Interviewer: The target is a DUF3562 domain-containing protein from Burkholderia: MNTRKGYTDKEIADLEQVMDVLAENVEEFQALMKLRGMTEDQPGYQNFVAQFVRNKLRDEALRNEFVAKLGAA

The starting nanobody is: QVQLQESGGGLVQAGGSLRLSCAASGSIPDHYYMTWYRQAPGKQREWVATMASSGRTRYASSVEGRFTLSRDNAKNTVYLQMNSLKPEDTAVYYCNLLQDFRFYWGQGTQVTVSS

Structure prediction before any mutation:
Amino acid sequence: MNTRKGYTDKEIADLEQVMDVLAENVEEFQALMKLRGMTEDQPGYQNFVAQFVRNKLRDEALRNEFVAKLGAA
Amino acid sequence: QVQLQESGGGLVQAGGSLRLSCAASGSIPDHYYMTWYRQAPGKQREWVATMASSGRTRYASSVEGRFTLSRDNAKNTVYLQMNSLKPEDTAVYYCNLLQDFRFYWGQGTQVTVSS
């Protein structure tokens, strides 16, 4: 059954994480769109968003791992 | 297409309070983020606070504890209660709706906090 209108709790949490990152980083995101000539109506826009969010999340994870290894709270 | 209308801005003395409203009309989706941003003269636009359609909220550290989001789903309106206002809160406040990774902007409402 295709449940496009129904989402699991995990799917909702994953979407909210993507949306949090996008909303909280709007200036950087829009600057990158301008630099790359990307617009919301172009094919590949959703992949562009996904890449931006993955990069932000990867950078945060690396930063948190680095801080943890230094033993600073 | 969704349309956003901000209201509630104005002039207030430091320590005072204002409540901003963002009313959404048109085709309102089931899954969206309602976000407040602000922009002071000569500065980049700054994220202030976000409410997910689930009701979950997040706040910038500069406003956490002083600003509170709430909503009235019957009116499709999100409110930003701003307490203990400081001169550095002076800015144009923009309501934004984020849906399907697209940003829809309101026109902004001026908040001026005098010392």
């Amino acid at each position: 059954m295709n449940t496009r209108k129904g989402y699991t709790d995990k799917e909702i949490a994953d979407l909210e994480q993507v949306m949090d990152v996008l909303a909280e980083n709007v200036e950087e995101f829009q600057a990158l769109m301008k630099l790359r000539g990307m617009t919301e109506d172009q094919p590949g826009y959703q992949n562009f968003v996904a890449q931006f969010v993955r990069n932000k999340l990867r950078d945060e994870a690396l930063r948190n791992e680095f801080v943890a290894k230094l033993g600073a709270a | 297409q969704v349309q956003l209308q901000e209201s509630g801005g104005g002039l207030v003395q430091a320590g005072g309070s204002l409540r901003l409203s963002c009313a959404a009309s048109g085709s309102i989706p089931d899954h969206y983020y309602m976000t407040w941003y602000r922009q002071a003269p000569g500065k980049q636009r700054e994220w202030v606070a976000t409410m997910a359609s689930s009701g979950r909220t997040r706040y910038a550290s500069s406003v956490e504890g002083r600003f509170t989001l709430s909503r009235d789903n019957a009116k499709n309106t999100v409110y930003l209660q701003m307490n203990s206002l400081k001169p550095e809160d002076t800015a144009v406040y923009y309501c934004n709706l984020l849906q399907d990774f697209r940003f829809y902007w309101g026109q902004g409402t001026q908040v001026t906090v005098s010392s």

How does it sit?

Designer: Mostly along a target helix, with CDR2 arginines facing its acidic residues and CDR3 covering a hydrophobic patch. Every structure and outcome here is a model's prediction, untested by experiment. Each chain is numbered sequentially; changed residues are the binder's, and their partners the target's.

Interviewer: The first round is Y33D, R58Y and F101Y. CDR1's Y33 hydrogen-bonds to E16 and D20, CDR2's R58 pairs with D20 and E24, and CDR3's F101 nestles among L15, V18, M19, L22 and V49. Any binding penalty?

Designer: A large predicted penalty, with no reliable pose. Aspartate beside acids, lost salt bridges and a buried hydroxyl could each contribute.

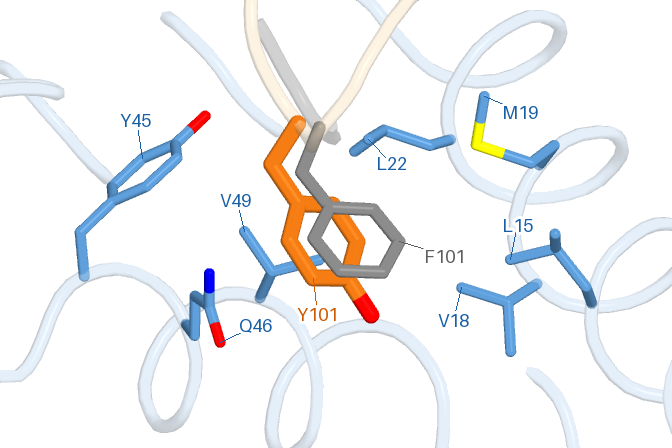
F101Y overlaid on the earlier pose near L15, M19 and L22, with the old side chain gray, the new orange and target residues blue. Dashes in these pictures mark polar contacts in a single prediction; the discussion ignores those that don't recur across predictions.

Interviewer: T35 in CDR1 grazes A23, while CDR3's R102 bridges to E40 and D41. How does T35V with R102K rank?

Designer: Above the incumbent in predicted binding, so both carry forward. V35 packs against A23, and K102 keeps the D41 salt bridge. Valine probably suits the small nonpolar A23, though neither change is isolated.

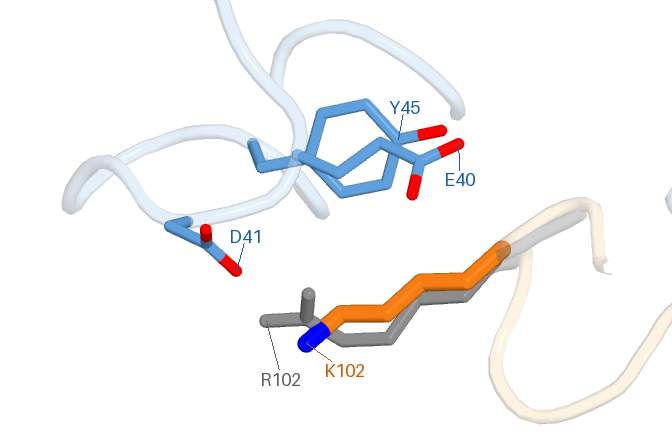
R102K beside E40 and D41.

Interviewer: Now Y33F, S53R and F103Y. CDR2's S53 has no steady partner; CDR3's F103 covers L22, V26 and F29. Less or more avid binding?

Designer: More avid, the model predicts, and all three stay. Y103 adds a hydrogen bond to L22's backbone. That may outweigh F33 losing its hydrogen bonds and R53 approaching the like-charged R4.

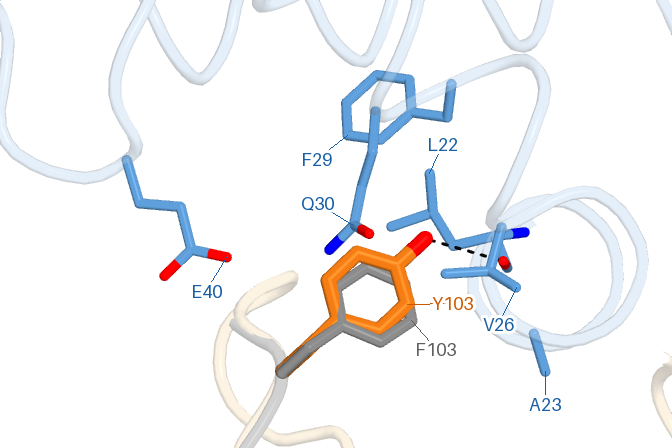
F103Y near L22, V26 and F29.

Interviewer: S54 in CDR2 hydrogen-bonds to E16, and K102 pairs with D41. How does affinity compare after S54N and K102S?

Designer: It is predicted to fall short. N54 only brushes E16, and S102 hydrogen-bonds to E40 but loses D41. Binder R58 also loses its D20 bridge, so weaker charge pairing is plausible.

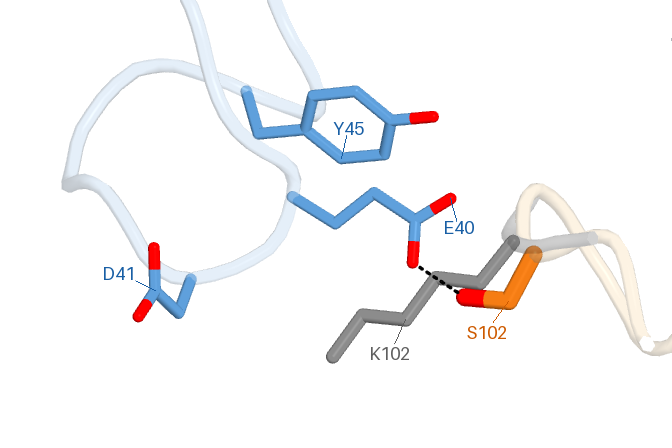
K102S beside E40 and D41.

Interviewer: Do F33V, K102Q and Y103V disrupt association? They replace the ring over M19, the charge at D41 and the ring over V26.

Designer: Yes, severely in the prediction, and no dependable pose emerges. Valines probably cannot cover what the rings did, and glutamine cannot form a salt bridge.

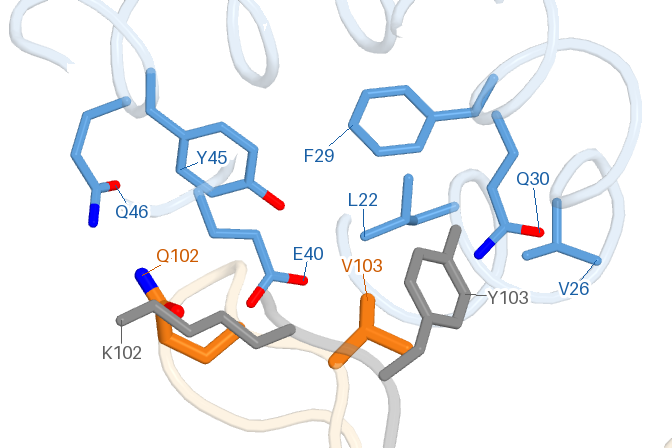
Y103V and K102Q near L22, V26 and E40.

Interviewer: Next are V35A, A52G and L98I. V35 touches A23, CDR2's A52 skims E16, and CDR3's L98 meets M19, L22 and A23. Worse or better?

Designer: Worse, by prediction. A35 scarcely reaches A23, I98 misses L22, and G52 still skims E16. Thinner hydrophobic packing is the likely cost.

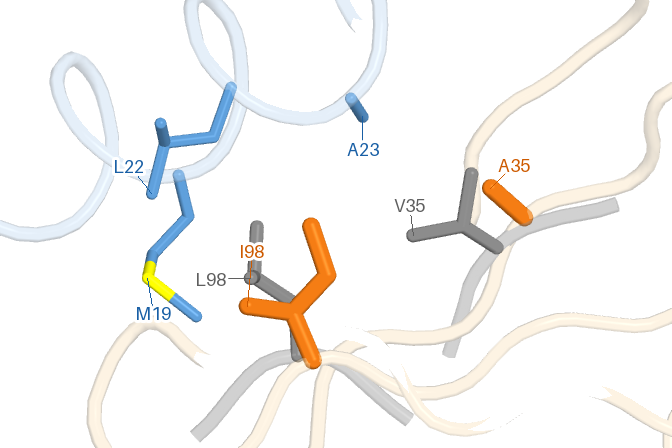
L98I and V35A near M19, L22 and A23.

Interviewer: Any penalty from P29S, F33Y and R53S? CDR1's P29 has no steady partner, F33 lies on E16, M19 and D20, and R53 is near R4.

Designer: None; a bonus is predicted, making this the incumbent. Y33 regains hydrogen bonds to E16's backbone and D20, and S53 removes the like-charge encounter. Either could help. S29 makes no steady contact, so its role is unexplained.

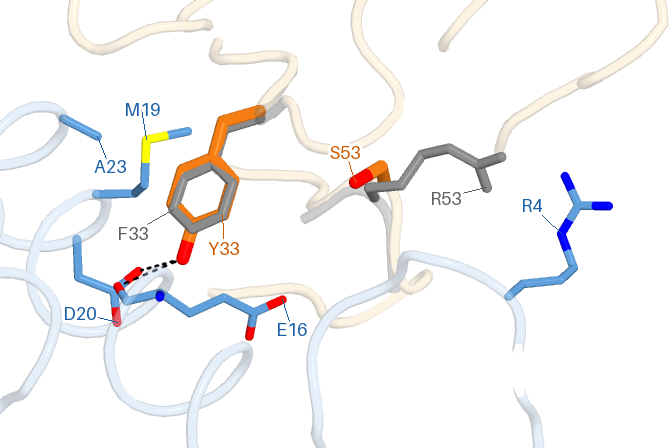
F33Y and R53S with R4, E16 and D20.

Interviewer: Where do S54G, L98G and Y103R rank? S54 bonds to E16, and the other two share L22.

Designer: Far below the incumbent in modelled binding. Both glycines lose their contacts, and R103 keeps only a backbone hydrogen bond to E40. The hydrophobic patch probably lacks cover.

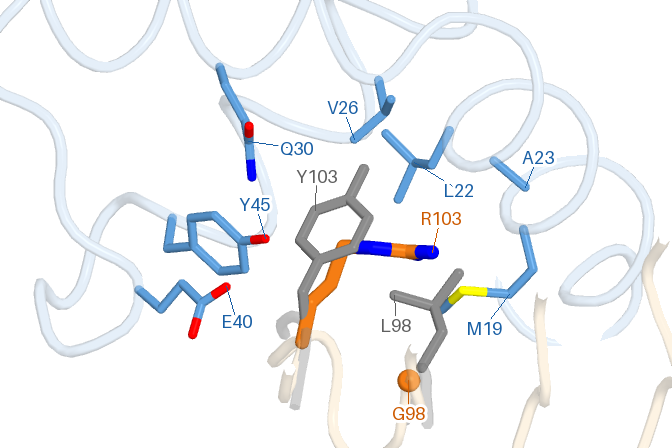
Y103R and L98G near L22, V26 and E40.

Interviewer: R58I, L98F and Y103A alter the partner of D20 and E24 and two residues against L22. Less or more avid?

Designer: Much less, as computed, with no trustworthy pose. Isoleucine cannot pair with acids, alanine lacks the ring, and phenylalanine might crowd the helix.

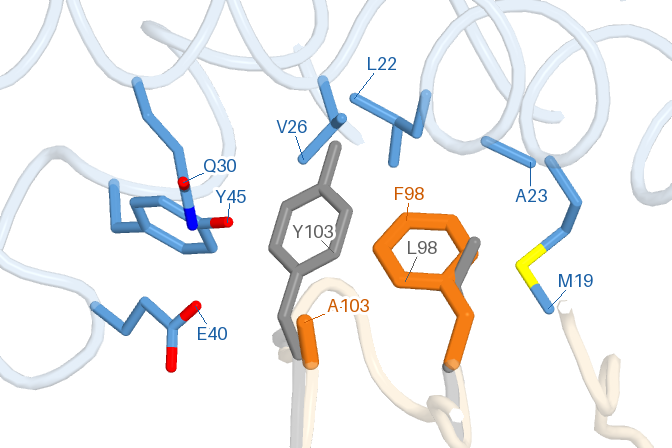
Y103A and L98F overlaid on the earlier pose near M19, L22 and V26.

Interviewer: CDR2's R56 bridges E16 and D20, and L98 reaches L22. How does affinity compare with R56V and L98I?

Designer: Predicted affinity falls short. V56 has no steady partner, and I98 again misses L22, perhaps because isoleucine branches closer to the backbone. Either loss could matter.

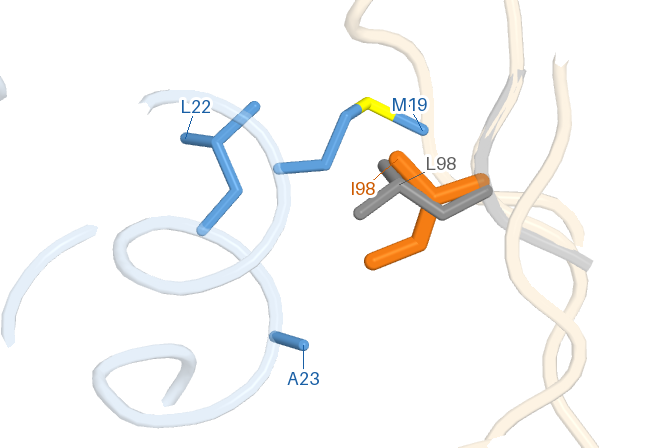
L98I near M19, L22 and A23.

Interviewer: Do R56H, F101V and Y103H disrupt association? R56 holds those acids, F101 spans L15 to L22 and reaches L70, and Y103 covers L22, V26 and F29.

Designer: Yes, heavily, the model says. H56 hydrogen-bonds to D20 without salt bridges. V101 keeps L22 but loses L15, V18, M19 and L70, while H103 packs only against V26. Both charge pairing and burial probably suffer.

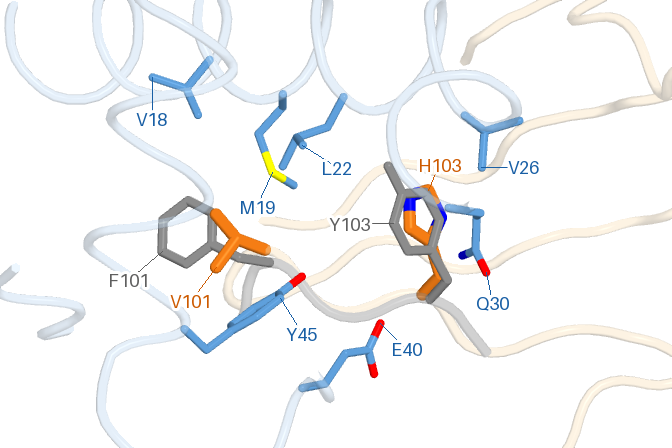
F101V and Y103H near M19, L22 and V26.

Interviewer: CDR1's H31 rests on Y7 and L15, Y33 bonds to E16 and D20, and F101 fills the hydrophobic patch. Worse or better with H31S, Y33P and F101L?

Designer: Far worse in the prediction, and the pose shifts. S31 just brushes E16, P33 meets M19 and A23 without hydrogen bonds, and L101 loses V18, M19 and L70. The rings may help hold the binder in register.

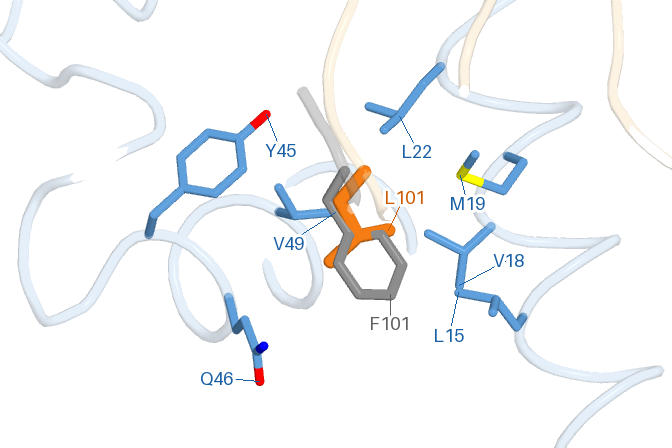
F101L near L15, L22 and V49.

Interviewer: Any penalty from Y33D, R58K and L98V, at positions touching D20, E24 and M19?

Designer: A large one is predicted, with a different pose. D33 pairs with R36, K58 lies against A31, K34 and L35, and V98 has no steady contact. Repulsion between aspartate and the original acidic site may contribute.

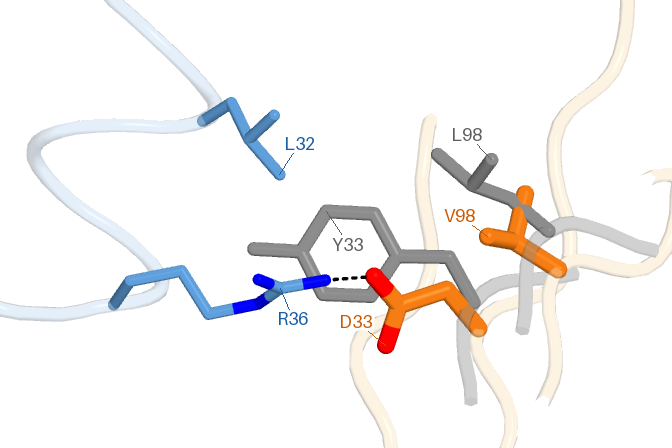
Y33D and L98V near L32 and R36, with the old binder overlaid on the new pose.

Interviewer: Y33 and R56 both engage E16 and D20. How do Y33Q and R56H rank?

Designer: Below the incumbent in predicted binding. Q33 keeps both hydrogen bonds but packs only against M19, and H56 trades its salt bridges for a hydrogen bond to D20. Hydrogen bonds alone seem insufficient here.

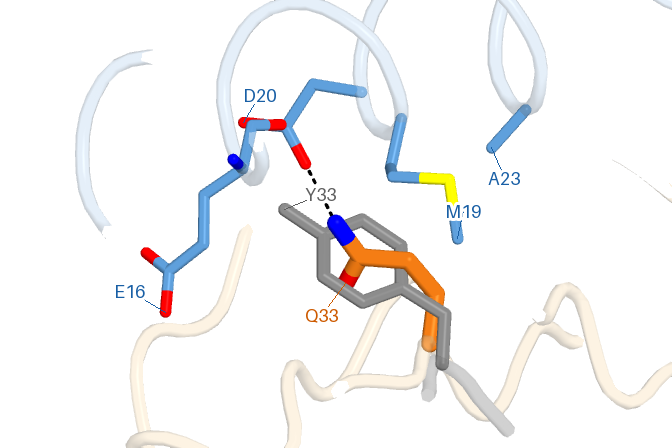
Y33Q near E16, M19 and D20.

Interviewer: S54K and Y103S replace a hydrogen bond to E16 and the ring over L22, V26 and F29. Less or more avid?

Designer: Much less, by prediction. K54 merely grazes I12 rather than pairing with E16, and S103 keeps only the E40 backbone bond. Binder Y33 also loses D20. The missing ring is a likely contributor.

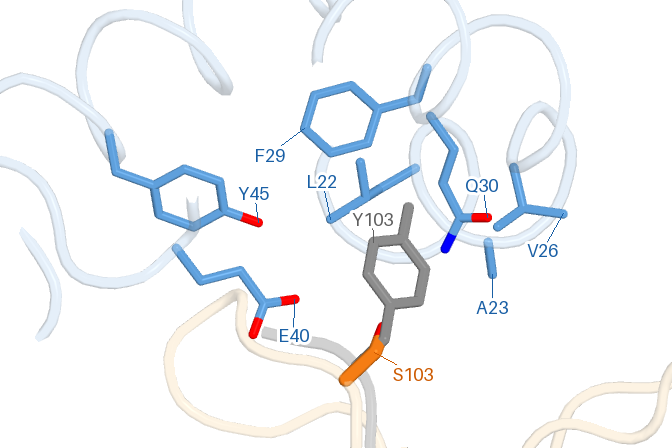
Y103S near L22, V26 and F29.

Interviewer: And affinity with Y33S and Y103H, replacing the tyrosines over M19 and V26?

Designer: It is expected to fall short. S33 hardly reaches M19, and H103 keeps V26 and the E40 backbone bond but loses L22 and F29. Both seem too small for these surfaces.

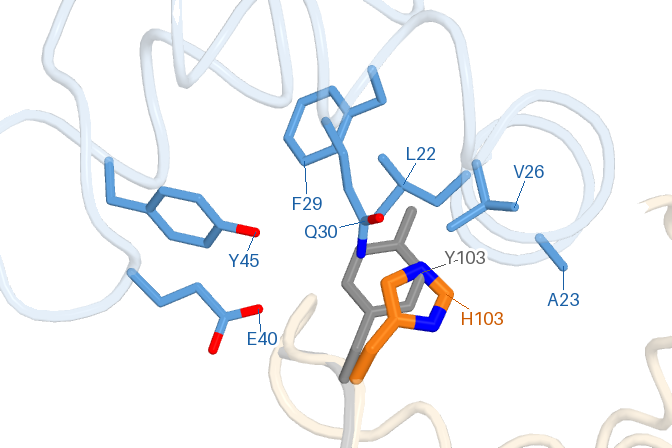
Y103H near L22, V26 and F29.

Interviewer: Which design is best overall?

Designer: The seventh round's, carrying P29S, T35V, R102K and F103Y. It has a confidently modelled interface and far better predicted binding than the start: QVQLQESGGGLVQAGGSLRLSCAASGSISDHYYMVWYRQAPGKQREWVATMASSGRTRYASSVEGRFTLSRDNAKNTVYLQMNSLKPEDTAVYYCNLLQDFKYYWGQGTQVTVSS

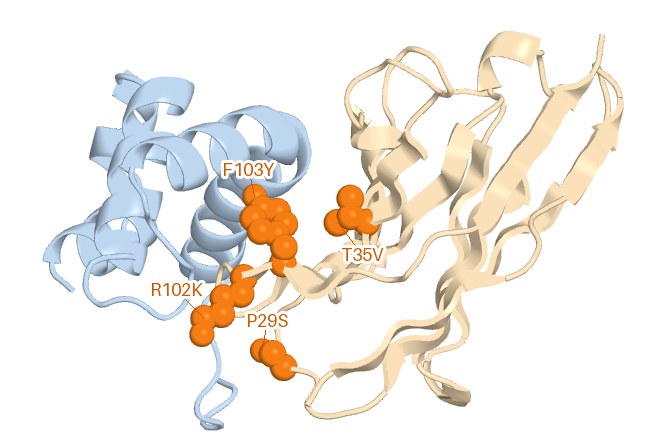
The final complex, target pale blue and binder pale orange, with side chains that differ from the start as orange spheres.

Interviewer: What does this target want from a binder?

Designer: The predictions favor hydrophobic cover bordered by positive charge, though changes always came in groups, so individual preferences are inferred. Over the target's nonpolar surface, they favor binder V35, L98, F101 and Y103, whose hydroxyl can reach the target's backbone. Against target E16, D20 and E24, they favor binder Y33, a small hydrogen-bonding S54, and arginines at 56 and 58, with K102 facing target D41. They disfavor shrinking the aromatic rings, isoleucine or valine at 98, removing those positive charges, and aspartate at 33.